Fitting a minibinder to a HugZ family protein

A protein surface that mixes methionine, valine and isoleucine with charged side chains poses a chemical problem: a binder must cover the nonpolar groups without leaving polar ones stripped of water and unpaired. Here that surface belonged to a HugZ family protein from Clostridium, and the binder was a helical protein of 91 residues. All structures and effects on binding came from computation, not experiment.

Target sequence: MENLIKNNKTLIISSLDKENNAKISYSPFVYMNNKLYIYISKVAEHYNNILNNGNISVMIIEDEKDAKVTFARNRVSFTGKATRIEDDEEIFSEFSKKQGENIMNMLRKMDFNIFEIVIEKGRYVEGFGKAFDIRNENNELILEHVKLDKNHSN

Starting binder: GDDDEALLAKVRDRLRRALNVLEDDPDFEDNPALLAALVSLVAAAIARLPAPDNRYARIFEREMGDDLRAGEFKPSSREKFINVLRELLEQ

A model of the two together, with the target as the first chain:
């Protein structure tokens, strides 16, 4: 899971609009202190979606070109609660390390806000048959190996 | 959805911030990739406006369309972009 997070600069977001239609988007992200942080522009549709309903899911997935088998792409999904927060220099330092200092210095002067995602649960899948359920206990993510029975996946 | 006036105000705010970055940030002058990113952010904001042929979209396409399609910005592209942003903000 750590390599998947390290090797990806953006994550995919599932959010609901005010009519409860599912919407797909993406954002730059950082992972720190067992939370995710995303950087969302005020003009983007998902800004209002997430602000109005913070119950979202996100996915980080290995690029198709890097996968040996397209059905076995390494991936992690999280369900969590997103909340807009005030600017924070420690979080921006992590964004700059991950995304680049020049691009982040520019974006901070634009119309973006930080959203904090408190992770509730998730699932990490690595190759074939190597799956982990993720739960949050007192801001600690606990990975529990899931064994897949023949012809079944839960 | 958003009120059209509220959305326009958000788009204009991005245009103003982009202009301020170009005029006030000395680190910006020697970074074509950063200029391309900023142009793309402005294009994306304009694309949010209703009516695909709105006057913001027409002015921006007229001045920056070839640069966007080429995907690489010449030294003159920065000055064009500043002038486009000023023109759009006078709308």
């Amino acid at each position: 899971m750590e390599n998947l997070i390290k090797n990806n600069k953006t994550l995919i977001i599932s959010s609901l609009d005010k009519e409860n239609n599912a919407k797909i988007s993406y954002s730059p992200f950082v992972y720190m202190n067992n939370k995710l942080y995303i950087y969302i522009s005020k003009v983007a549709e998902h800004y209002n979606n997430i602000l109005n309903n913070g119950n979202i899911s996100v996915m980080i997935i290995e690029d198709e070109k890097d996968a040996k088998v397209t059905f076995a792409r390494n991936r992690v999904s999280f369900t969590g609660k997103a909340t807009r927060i005030e600017d924070d220099e420690e979080i921006f330092s992590e964004f700059s390390k991950k995304q680049g200092e020049n691009i982040m210095n520019m974006l901070r002067k634009m119309d973006f806000n930080i959203f904090e995602i408190v992770i509730e649960k998730g699932r990490y899948v690595e190759g074939f048959g190597k799956a982990f359920d993720i739960r949050n206990e007192n801001n600690e993510l606990i990975l529990e190996h899931v064994k897949l029975d023949k012809n079944h996946s839960n | 959805g958003d009120d059209d006036e509220a959305l326009l105000a958000k788009v204009r705010d991005r245009l103003r911030r982009a202009l301020n970055v170009l005029e006030d940030d000395p680190d910006f002058e020697d970074n074509p990739a950063l200029l391309a990113a900023l142009v793309s952010l402005v294009a994306a904001a304009i694309a949010r406006l209703p009516a695909p042929d709105n006057r913001y979209a027409r002015i921006f396409e007229r001045e920056m369309g070839d640069d966007l399609r080429a995907g690489e910005f010449k030294p003159s592209s920065r000055e064009k972009f500043i002038n486009v942003l000023r023109e759009l903000l006078e709308q």

Each step mutated the baseline, meaning the best design so far. Mutated residues always belong to the binder, and the partners they touch to the target.

The first step combined D25E, F28W and R48W. Asp25 had formed a salt bridge with Lys109, Phe28 had rested on Met106, and Arg48 had hydrogen-bonded to the Val43 backbone while lying against Glu45. All told, the variant was predicted to bind more weakly. Glu25 had no lasting partner, Trp28 only grazed Met106, and Trp48 met Ala44 and Glu45 without the hydrogen bond. Added bulk apparently did not repay the lost contacts.

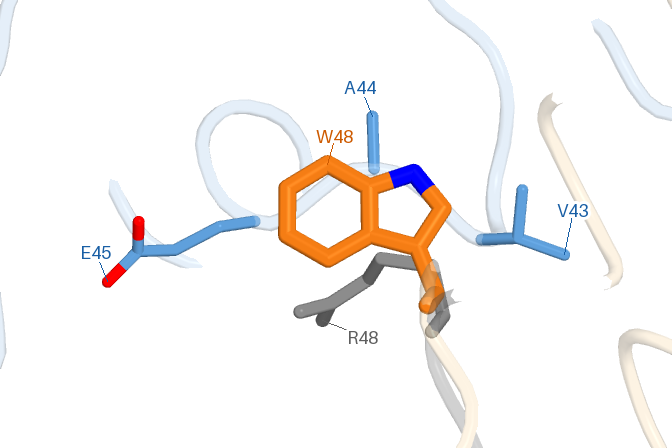
R48W beside target Val43, Ala44 and Glu45, with the old side chain gray, the new one orange and target residues blue. Each close-up shows one of several predicted models, with close polar atoms joined by dashes; the text counts only contacts that most of the models share.

Next came D25K, L38I and L41K. Asp25 had paired with Lys109, Leu38 had covered Met106 and Met110, and Leu41 had brushed Met106, Leu107 and Phe112. As a result of these mutations, predicted affinity fell sharply. No reliable bound arrangement emerged, though lysines facing a positive charge and a nonpolar patch were plausible liabilities.

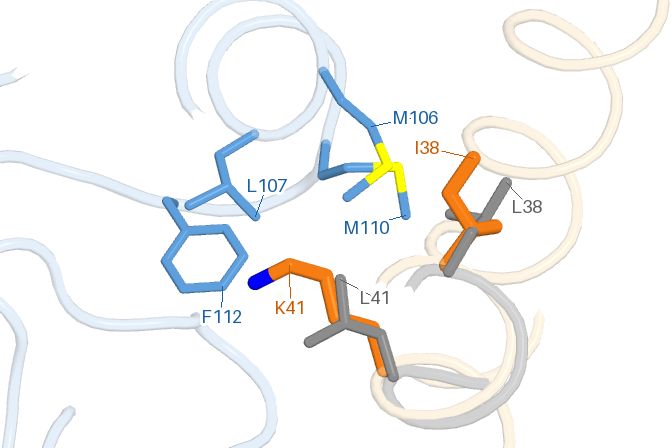
L38I and L41K overlaid on the baseline pose, with target Met106, Leu107, Met110 and Phe112.

The third step made D2S, R14D and F28L. Asp2 had no stable partner and Phe28 lay on Met106, while Arg14 hydrogen-bonded to Ser41, touched Met110 and formed a salt bridge with Asp111. These mutations greatly weakened modelled binding. Asp14 touched Val43 and Met110, Leu28 lost contact, and binder Arg17 traded its bond to the Met110 backbone for a salt bridge with Asp111. A new carboxylate near that target aspartate may have been unfavorable.

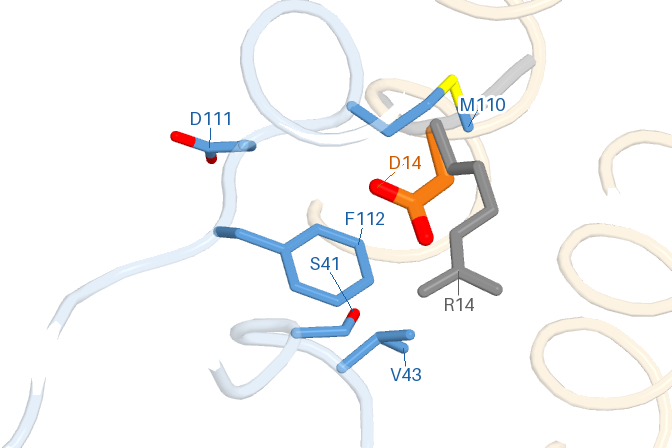
R14D with target Ser41, Val43, Met110 and Asp111.

D13H, R14Q and L34I followed. Asp13 had skimmed Asp111, Arg14's salt-bridge partner, and Leu34 had nestled against Asn102, Ile103 and Met106. Overall, the variant was expected to bind about as well, and the baseline stayed. Gln14 kept the Ser41 hydrogen bond, His13 bonded to Asp111, and Ile34 retained leucine's partners. The salt bridge thus seemed replaceable.

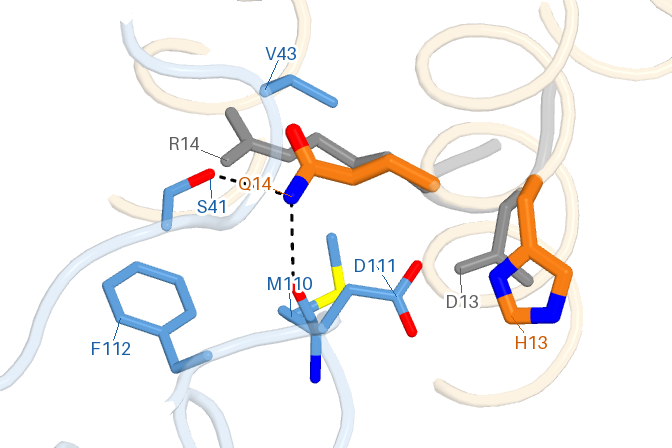
R14Q and D13H with target Ser41, Val43, Met110 and Asp111.

The fifth step introduced R17K, L41K and R48S. Arg17 had hydrogen-bonded to the backbone of Lys109 and Met110, Arg48 to that of Val43, and Leu41 had bordered Leu107. With these changes, computed affinity dropped steeply. The binder could not be placed with confidence, so contacts offered no explanation.

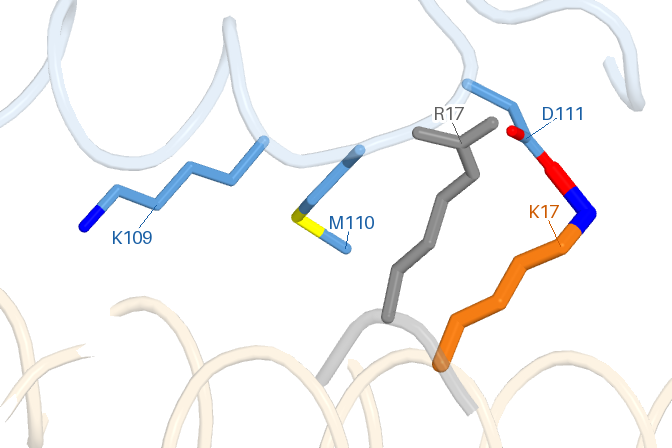
R17K with target Lys109, Met110 and Asp111.

The sixth step made K10Y, D13N and L34N. Lys10 had lightly touched Lys42, Val43 and Asn48, Asp13 had skimmed Asp111, and Leu34 had sat against Asn102, Ile103 and Met106. The mutations greatly weakened predicted binding. Tyr10 leaned on Lys42 and Asn13 made no lasting contact, while Asn34 kept only Met106. A small polar amide probably covered this target helix poorly.

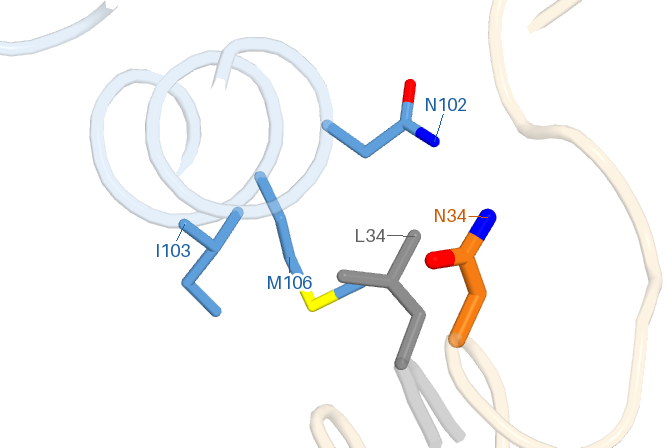
L34N with target Asn102, Ile103 and Met106.

L7F, R17H and R48A replaced a leucine that grazed Val43 and both arginines that bonded to the target backbone. All told, the variant was predicted to bind far more weakly. It had no dependable pose. Histidine and alanine lack arginine's reach, which may have put those backbone groups out of range.

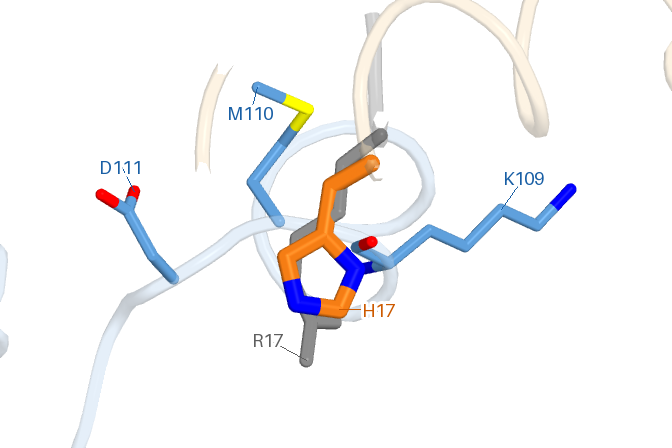
R17H with target Lys109, Met110 and Asp111.

The eighth step joined K10F, R17K and L34V. Lys10 had brushed Lys42, Arg17 had held the backbone of Lys109 and Met110, and Leu34 had contacted Asn102, Ile103 and Met106. As a result of the three mutations, modelled affinity decreased greatly. Phe10 stayed marginal and Val34 kept leucine's partners, but Lys17 lay on Met110 without either hydrogen bond. This suggested that positive charge alone could not replace arginine's branched array of donors.

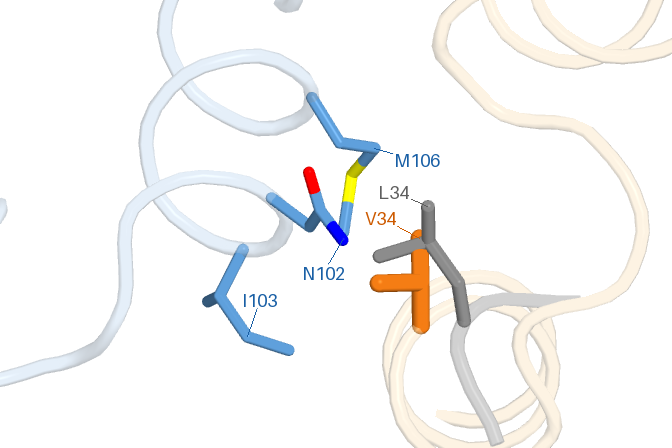
L34V with target Asn102, Ile103 and Met106.

L15F, D27A and L68V altered three residues with no persistent target contact, in the first helix, a loop and the third helix respectively. These mutations strengthened predicted binding, and the variant became the baseline. Ala27 just reached Asn102, the other two stayed off the interface, and binder Asp25 lost its salt bridge to Lys109. The contacts did not explain the gain; altered packing within the binder was one possibility.

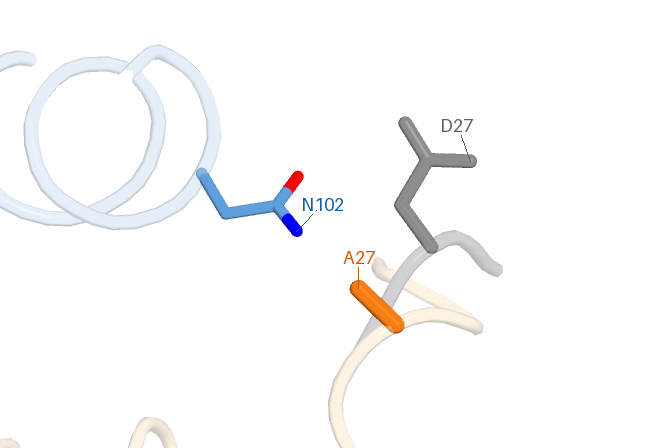
D27A with target Asn102.

The tenth step added D24T, D30N and N31D to this baseline. Of the old residues, only Asn31 had touched the target, faintly, at Asn102. On balance, the variant was predicted to bind much the same and was not kept. Thr24 grazed Lys109, Asp31 grazed Asn102 and Asn30 stayed clear, so these positions were probably too peripheral to matter much.

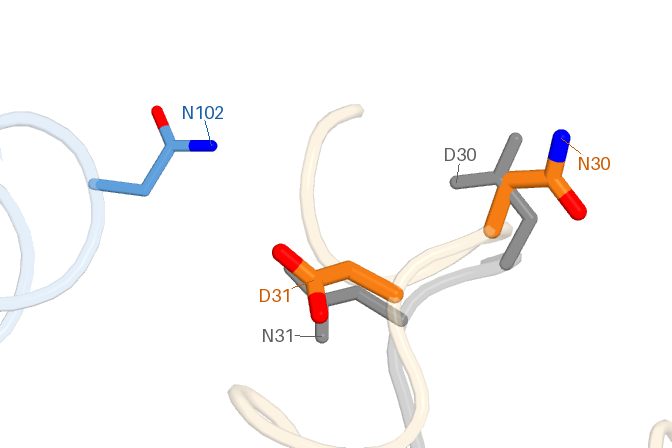
N31D and D30N with target Asn102.

F28G, L34E and R48F came next. Phe28 and Leu34 had shared Met106, and Arg48 had bonded to the Val43 backbone. As a result of these changes, expected affinity fell sharply. Gly28 lost contact, Glu34 only skimmed Asn102 and Met106, and Phe48 lay on Val43 and Ala44 without a hydrogen bond. Uncovering the target methionine likely contributed.

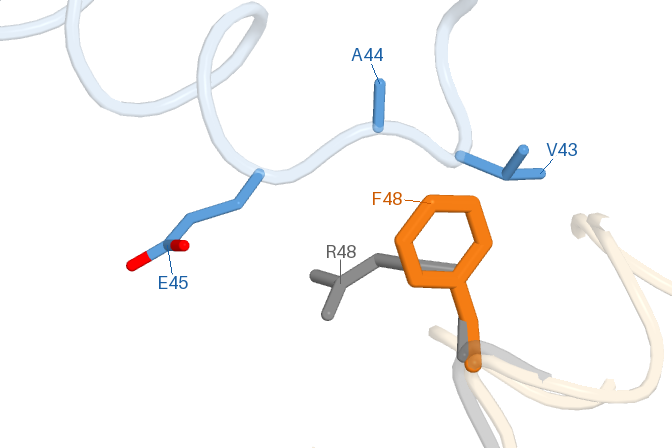
R48F with target Val43, Ala44 and Glu45.

The twelfth step made L34W, L38E and R48M. Both leucines had pressed on Met106, Leu38 also on Met110, and Arg48 on Val43 and Glu45. The mutations severely weakened computed binding. No trustworthy complex resulted, but burying a carboxylate against two methionines would plausibly be costly.

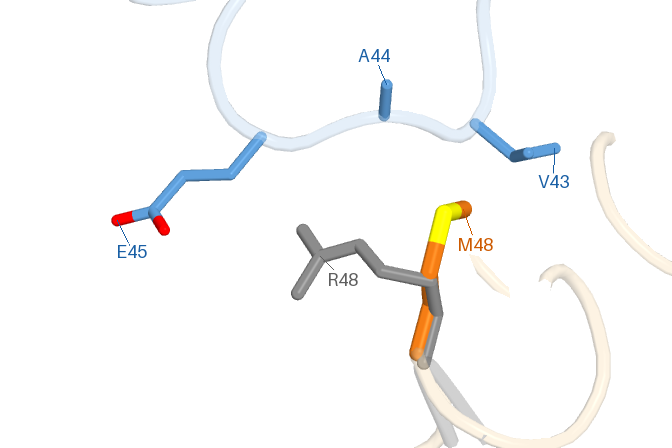
R48M overlaid on the baseline pose, with target Val43, Ala44 and Glu45.

R14F, R17E and L38F changed three residues gathered around target Met110, with both arginines also touching Asp111. All told, the variant was modelled to bind far more weakly. All three new side chains still reached Met110. Glu17 bonded to the Asp111 backbone but brought its negative charge near that residue's own, so repulsion probably compounded the loss of arginine's hydrogen bonds.

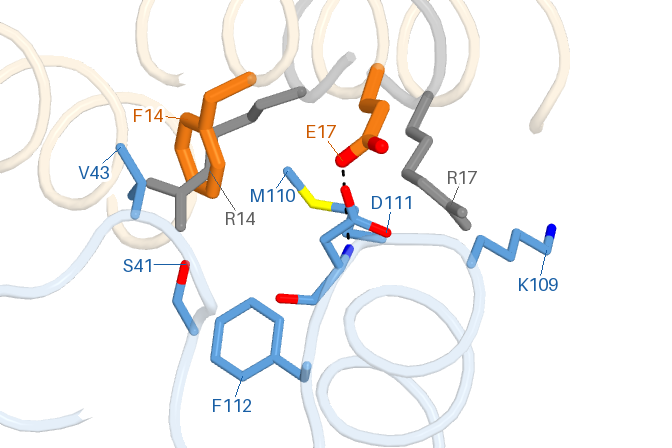
R14F and R17E with target Val43, Lys109, Met110 and Asp111.

The fourteenth step combined R17N, L38F and L41N. Arg17 had bonded to the backbone of Lys109 and Met110, Leu38 had covered both methionines, and Leu41 in this baseline rested on Phe112. With these mutations, predicted affinity decreased greatly. The pose was uncertain, as in both earlier variants with a polar residue at binder position 41, although none isolated that change.

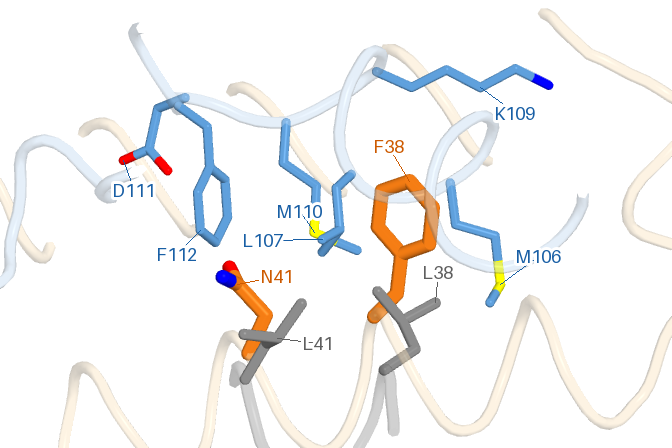
L41N and L38F with target Met106, Leu107, Met110 and Phe112.

L7Y, L38G and R48Y followed. Leu7 had brushed Val43, Arg48 had bonded to its backbone, and Leu38 had spanned Met106 and Met110. The mutations greatly weakened expected binding. Tyr7 gained its own bond to the Val43 backbone, but Tyr48 and Gly38 scarcely reached the target. Glycine likely left a gap over the methionines.

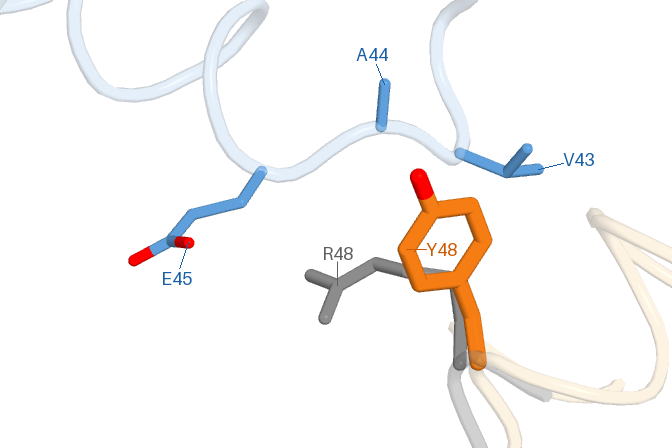
R48Y with target Val43, Ala44 and Glu45.

The sixteenth step made F28I, L34V and R48T. Phe28 had touched Met106, Leu34 had also reached Asn102 and Ile103, and Arg48 had held Val43. Overall, the variant was predicted to bind more weakly. Ile28 kept Met106, but Val34 lost Ile103 and Thr48 lost the backbone bond. The shorter side chains seemed to lack the necessary reach.

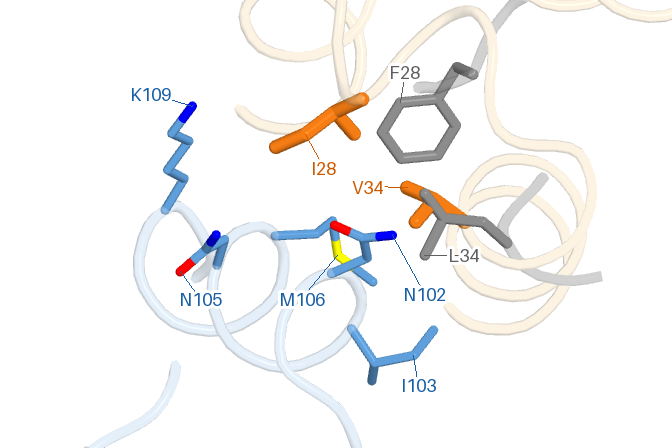
L34V and F28I with target Asn102, Ile103 and Met106.

The seventeenth step introduced L7M, R14V and E87K. Leu7 had grazed Val43, Arg14 had engaged Ser41, Val43, Met110 and Asp111, and Glu87 had no stable partner. As a result of these mutations, predicted affinity increased, and the variant became the baseline. Met7 and Val14 both settled against Val43, while Lys87 stayed off the interface. Nonpolar cover of the target valine may have outweighed the lost polar bonds, though no single mutation could be credited.

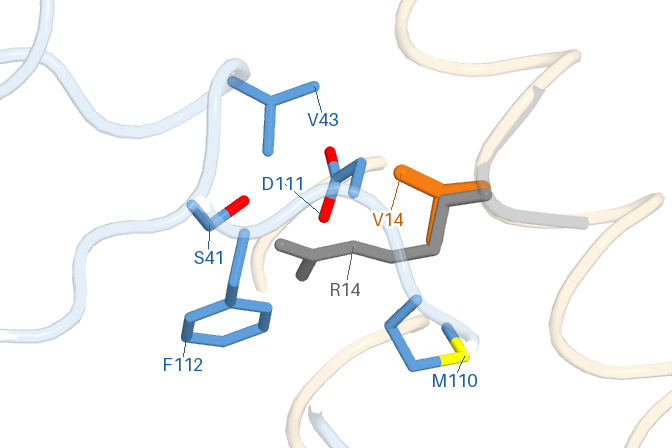
R14V with target Ser41, Val43, Met110 and Asp111.

This design was the best overall. It carried L7M, R14V, L15F, D27A, L68V and E87K, had a confidently modelled interface, and was predicted to bind more strongly than the starting binder.

Final binder: GDDDEAMLAKVRDVFRRALNVLEDDPAFEDNPALLAALVSLVAAAIARLPAPDNRYARIFEREMGDDVRAGEFKPSSREKFINVLRKLLEQ

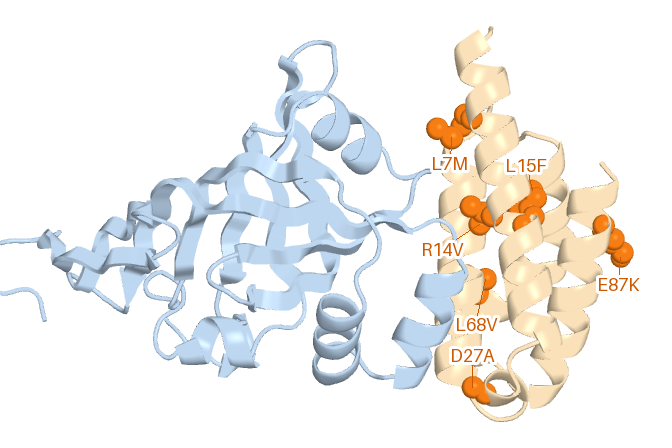
The final complex, with the target pale blue, the binder pale orange and side chains that differ from the start as orange spheres.

Because mutations came in threes, the lesson for each position remained an inference. The predictions favored nonpolar cover of target Ile103, Met106, Met110 and Phe112, supplied by binder Phe28, Leu34, Leu38 and Leu41, with isoleucine tolerated at 34. Binder Ala18 and Val21 added contacts with Met110 and Lys109. They also favored arginines at binder positions 17 and 48, hydrogen-bonded to the backbone of two target loops; every variant that replaced either fared worse. Near target Val43, methionine at 7 and valine at 14 suited the site together, and the salt bridges from binder positions 14 and 25 appeared dispensable. The changes to avoid, by these predictions, were new acidic residues at 14 or 17, polar residues at 34, 38 or 41, and a different size or shape at 28 or 38.